# Side-chain substitutions in a nanobody against poly(ADP-ribose) polymerase

Target, poly(ADP-ribose) polymerase: VFGFGQDVQICRYHQIYVMYHGTTVAAAIQIIMNGFSQSKDGMLGRGVYVSRNQDKAARYPLGDQSDQVILKLRVNVGKVKKIDRQYNLMQKTWHDHGYDTAWVPAYCGMVKSGLEEDCVWDPKRIKVVGIVQAPPGYLPQLQQLVARYKK

Starting nanobody, numbered sequentially: QVQLQESGGGLVQAGDSLRLSCAASGRNIRFPINGWFRQAPGKEREFVAGINVIFDTTHYADFVKGRFTISRDNVKNTVYLQMNSLKPEDTAVYYCAAALNPKSVPTAEDYDYWGQGTQVTVSS

All structures and binding effects described here are computed, not measured.

## 1. Phenylalanine 55 to tryptophan

The binder's Phe55, in CDR2, rests against target Tyr138 and Gln141. With tryptophan in its place, predicted binding is essentially unchanged, and the starting design is retained. Trp55 meets the same two residues, so the larger ring appears to fit without adding anything.

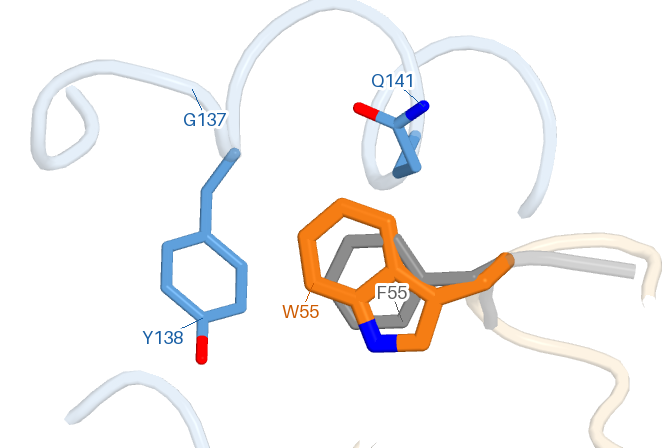
Phenylalanine 55 (gray) to tryptophan (orange), with target Tyr138 and Gln141 (blue). Here and below, any dashes link polar atoms that lie close in one sampled model; a bond that most other predictions lack is treated as absent in the text.

## 2. Arginine 30 to tryptophan

In CDR1, Arg30 lies against target Met33 and Tyr149, and its backbone hydrogen-bonds to target Asn34. The tryptophan variant is predicted to bind far more weakly and is dropped. It cannot be placed reliably on the target; perhaps a rigid ring does not fit where a flexible chain did.

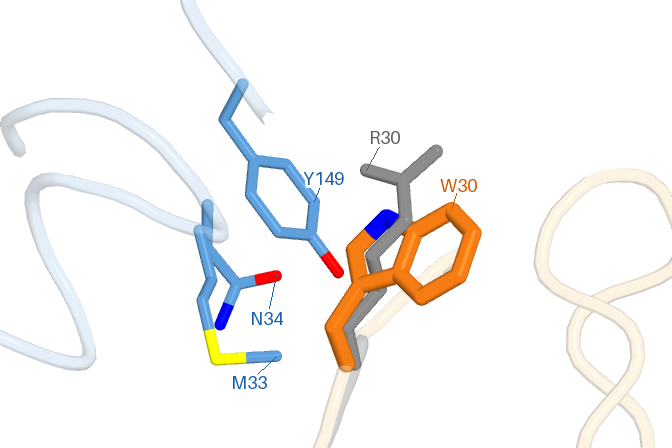
Arginine 30 to tryptophan, with target Met33, Asn34 and Tyr149.

## 3. Proline 32 to glutamine

The binder's Pro32, also in CDR1, sits against target Ile29 and Met33. Glutamine is computed to be strongly unfavorable, so proline stays. The modelled complex is uncertain, but a polar amide plausibly makes a poor partner for these hydrophobic helix residues.

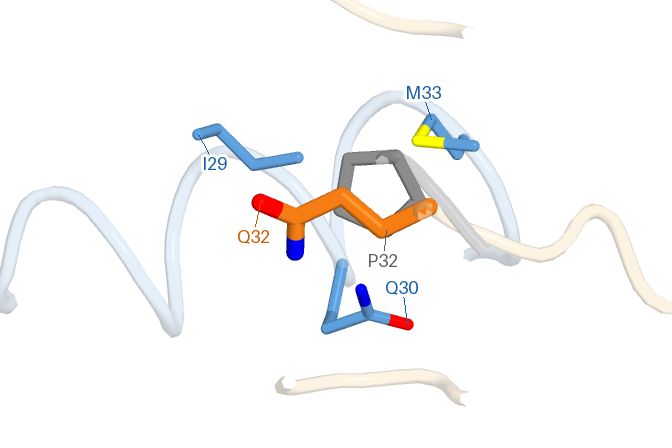
Proline 32 to glutamine, with target Ile29, Gln30 and Met33.

## 4. Arginine 30 to glycine, leucine 100 to proline

Binder Arg30 contacts target Met33, Asn34 and Tyr149, while Leu100 in CDR3 only grazes target Gln30. Together the substitutions are predicted to diminish binding, and neither is kept.

Gly30 preserves the backbone hydrogen bond but loses the side-chain packing, and Pro100 still grazes Gln30. Binder Asn28 and Ile29 gain contacts with target Asn34. The lost packing may outweigh these gains, though the proline could also contribute.

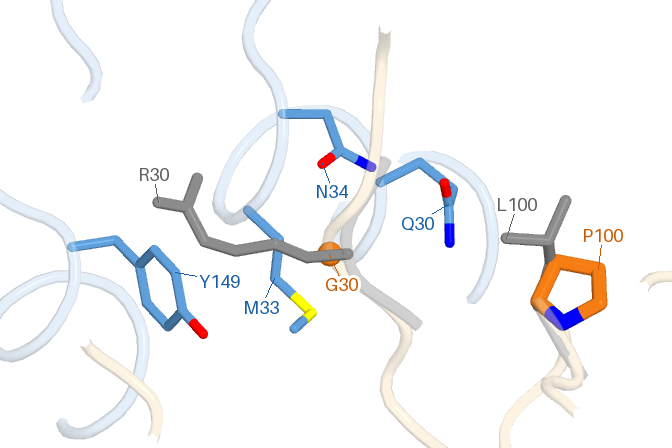
Arginine 30 to glycine and leucine 100 to proline, with target Gln30, Met33, Asn34 and Tyr149.

## 5. Phenylalanine 55 to leucine

Leucine replaces the binder's aromatic ring beside target Tyr138 and Gln141. The predicted effect is strongly negative, and Phe55 remains. No dependable binding arrangement emerges. Since tryptophan is tolerated, this site seems to need a broad, flat surface more than hydrophobicity alone.

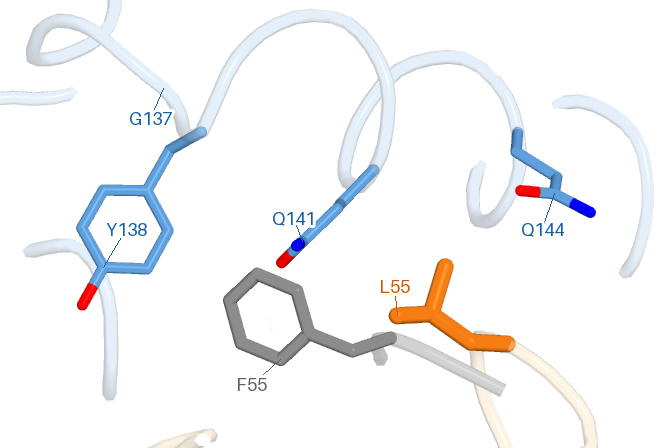
Phenylalanine 55 to leucine, with target Tyr138, Gln141 and Gln144.

## 6. Aspartate 56 to tryptophan

Asp56 in CDR2 forms a salt bridge with target Arg148. Tryptophan is computed to be roughly neutral and is not adopted. Its ring lies against the same arginine, suggesting that contact between an aromatic face and a cationic side chain can stand in for the charge pair.

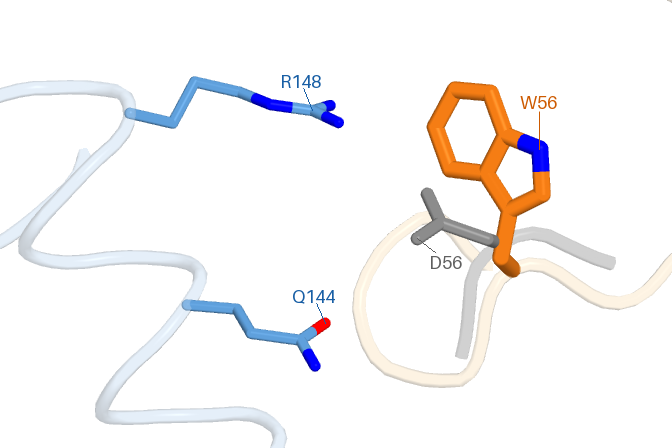
Aspartate 56 to tryptophan, with target Gln144 and Arg148.

## 7. Arginine 30 to isoleucine, leucine 100 to threonine

Beta-branched residues replace binder Arg30, which meets target Met33, Asn34 and Tyr149, and binder Leu100, which skims target Gln30. This variant is predicted to bind more weakly and is set aside. Its position on the target is too uncertain for contacts to explain the loss or assign it to either substitution.

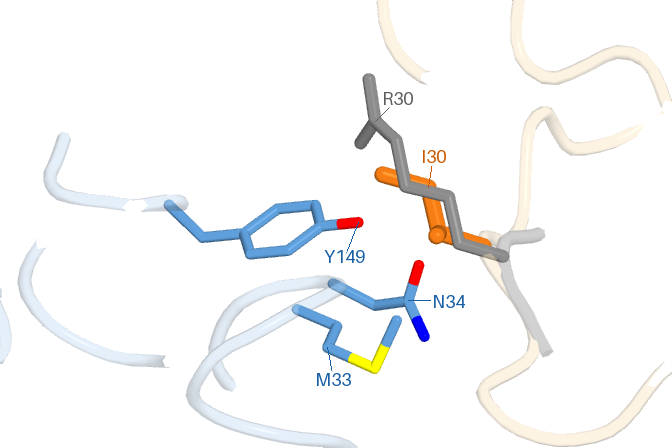
Arginine 30 to isoleucine, with target Met33, Asn34 and Tyr149.

## 8. Isoleucine 29 to proline

The binder's own Ile29, in CDR1, makes only glancing contact with target Gln30 and Asn34. Proline is predicted to boost binding, making this the best design so far, and it is carried forward.

Pro29 itself only brushes Asn34, but its neighbor Asn28 now settles against that target residue. Proline restricts backbone rotation, so it may help by holding the loop in a suitable shape.

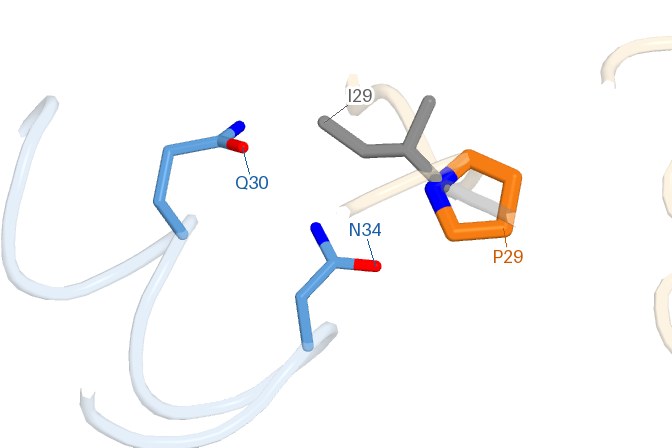
Isoleucine 29 to proline, with target Gln30 and Asn34.

## 9. Proline 32 to isoleucine

In the Pro29 design, binder Pro32 still contacts target Ile29 and Met33. Isoleucine is predicted to diminish binding sharply and is discarded. The complex cannot be modelled with confidence. Because polar and hydrophobic replacements both fare badly, proline's compact shape or backbone constraint is probably what matters.

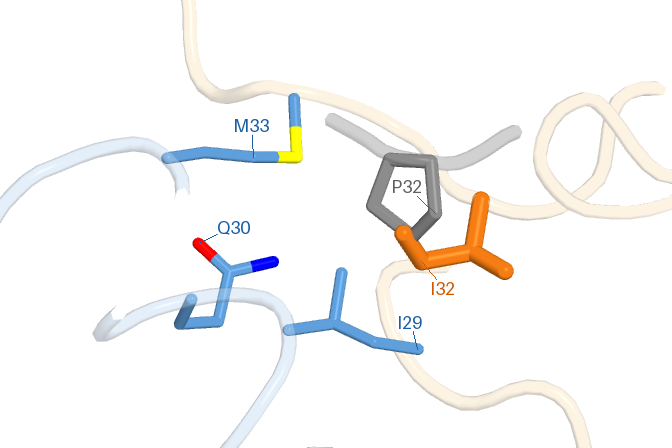
Proline 32 to isoleucine, with target Ile29, Gln30 and Met33.

## 10. Phenylalanine 55 to leucine, with Pro29 present

Binder Phe55 leans on target Tyr138 and Gln141 in the best design so far. Leucine is again computed to be highly unfavorable and is not kept. Leu55 loses Tyr138 and scarcely reaches Gln141, supporting the idea that it cannot cover the surface an aromatic ring does.

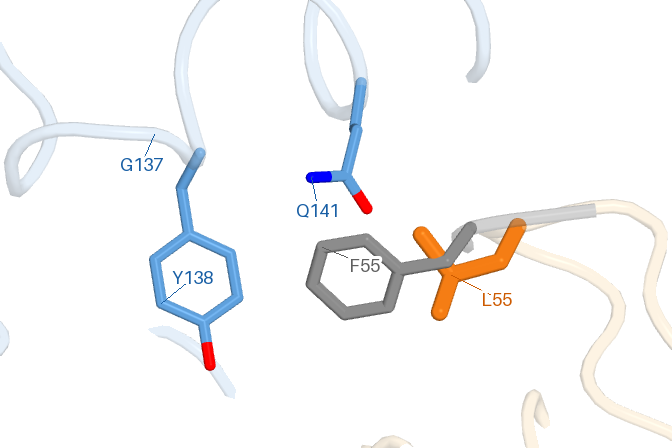
Phenylalanine 55 to leucine, with target Gly137, Tyr138 and Gln141.

## 11. Phenylalanine 55 to tryptophan, proline 102 to glycine

Binder Phe55 contacts target Tyr138 and Gln141, and Pro102 in CDR3 rests on target Ala26 and Ile29. The predicted effect of the pair is negative, so both are dropped.

Trp55 keeps both partners, whereas Gly102 loses the proline's and only skims Tyr138. As tryptophan alone is neutral in the starting design, glycine is the likelier cause, through lost packing or a looser loop.

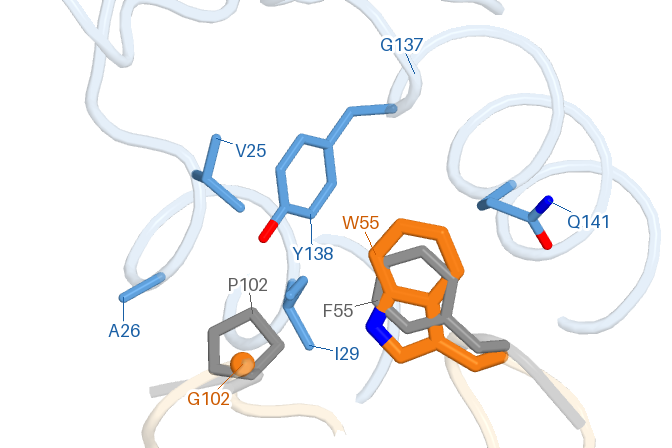
Phenylalanine 55 to tryptophan and proline 102 to glycine, with target Ala26, Ile29, Tyr138 and Gln141.

## 12. Phenylalanine 55 to methionine, asparagine 101 to arginine

Binder Phe55 lies on target Tyr138 and Gln141, while Asn101 in CDR3 has no steady target partner. The variant is predicted to bind more weakly than the best design so far, which stands.

Arg101 contacts target Val25 and Ala26, forms a salt bridge with Asp67 and hydrogen-bonds to Tyr138. Met55, however, only brushes target Gln141 and Gln144. Losing the ring may cost more than the arginine returns, although the two effects are not separated.

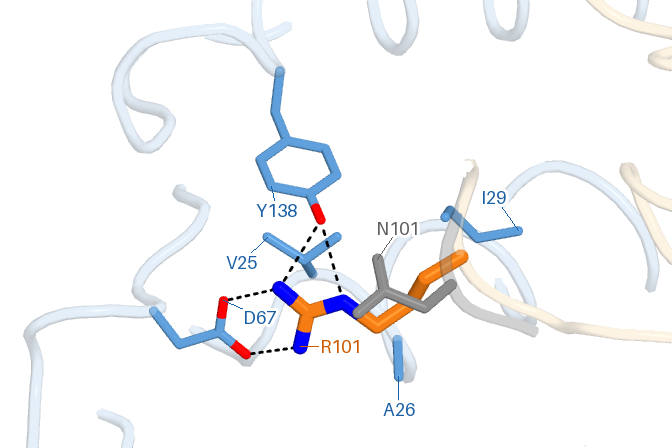
Asparagine 101 to arginine, with the earlier binder laid onto the new pose beside target Val25, Ala26, Asp67 and Tyr138.

## 13. Arginine 30 to tryptophan, with Pro29 present

Binder Arg30 now hydrogen-bonds to the backbone of target Met33, in addition to its original contacts with Met33, Asn34 and Tyr149. Tryptophan is predicted to diminish binding greatly, and arginine stays. Again there is no reliable placement, suggesting that Pro29 does nothing to accommodate the bulky ring.

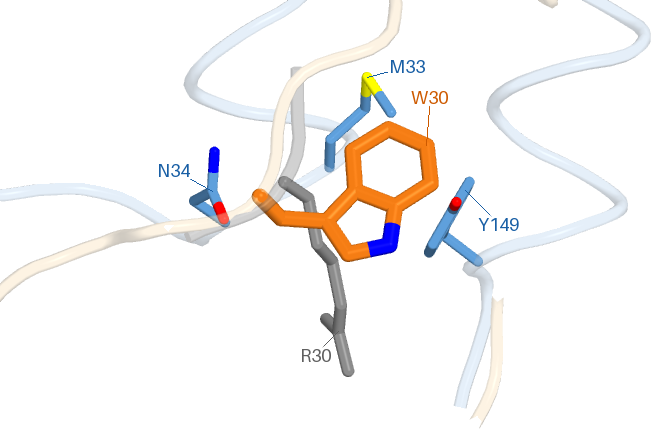
Arginine 30 to tryptophan, laid onto the earlier design's pose beside target Met33, Asn34 and Tyr149.

## 14. Asparagine 28 to aspartate, phenylalanine 31 to leucine

In CDR1, Asn28 sits against target Asn34, and Phe31 lightly contacts target Met33. This combination is computed to be very unfavorable and is abandoned. With no trustworthy complex, contacts cannot explain why. The new charge, or lost aromatic support within the loop, could be responsible.

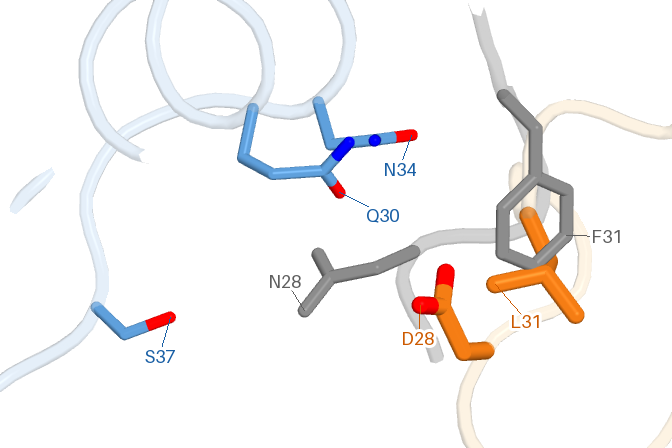
Asparagine 28 to aspartate and phenylalanine 31 to leucine, laid onto the earlier design's pose beside target Gln30, Asn34 and Ser37.

## 15. Isoleucine 54 to tyrosine, asparagine 101 to leucine

Ile54 in CDR2 contacts target Ile29, Tyr138, Gln141 and Leu145, while binder Asn101 has no lasting contact. The variant is predicted to bind far more tightly, and both substitutions are kept.

Tyr54 lies against target Gln141 and Leu145, and Leu101 just reaches target Val25 and Ile29. Elsewhere, binder Asn28 gains target Gln30, binder Pro32 gains target Leu145, and the backbone of binder Val53 hydrogen-bonds to target Gln144. Meanwhile, binder Arg30 loses its packing against target Tyr149, as does Phe55 against Tyr138 and Gln141. The benefit may come from the whole interface resettling, and neither substitution can be credited alone.

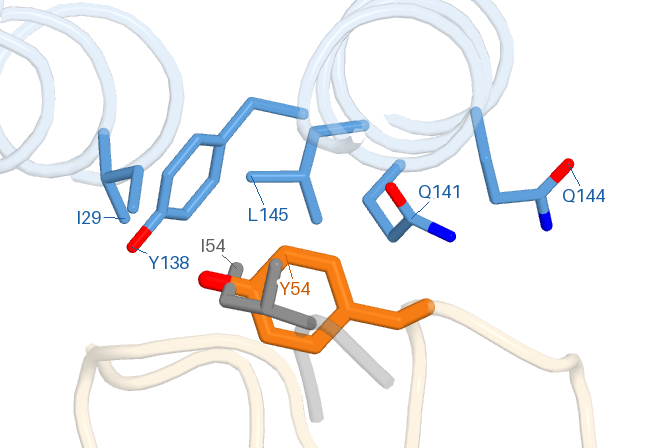
Isoleucine 54 to tyrosine, with target Ile29, Tyr138, Gln141, Gln144 and Leu145.

## What the target wants from a binder

The best design overall combines Pro29, Tyr54 and Leu101, and is predicted to bind far more tightly than the starting nanobody.

Final sequence: QVQLQESGGGLVQAGDSLRLSCAASGRNPRFPINGWFRQAPGKEREFVAGINVYFDTTHYADFVKGRFTISRDNVKNTVYLQMNSLKPEDTAVYYCAAALLPKSVPTAEDYDYWGQGTQVTVSS

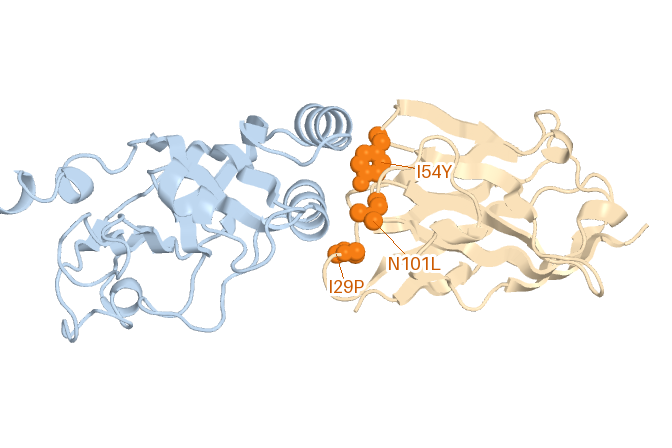
The final complex, with the target pale blue, the binder pale orange and the substituted side chains as orange spheres.

The predictions favor a binder that covers two helical patches on the target. Against Ile29, Met33 and Asn34, they favor a constrained CDR1, with prolines at 29 and 32, Asn28 alongside, and a long, flexible arginine at 30. Against Gln141, Leu145 and Arg148, they favor a CDR2 with Val53 for packing and a backbone hydrogen bond, and aspartate or tryptophan at 56 to engage the arginine. Aromatic Tyr54 is favored in combination with hydrophobic Leu101.

In the final model, the binder's nonpolar Leu100 covers target Ala26, Ile29 and Gln30, its Pro102 takes over target Tyr138 and Gln141, and its framework Arg72 hydrogen-bonds to target Tyr149.

The predictions argue against tryptophan at binder position 30, glutamine or isoleucine at 32 and, less directly, glycine at 102 or the Asp28 and Leu31 pair. They also disfavor losing the aromatic ring at 55, though that evidence predates the shift in the interface.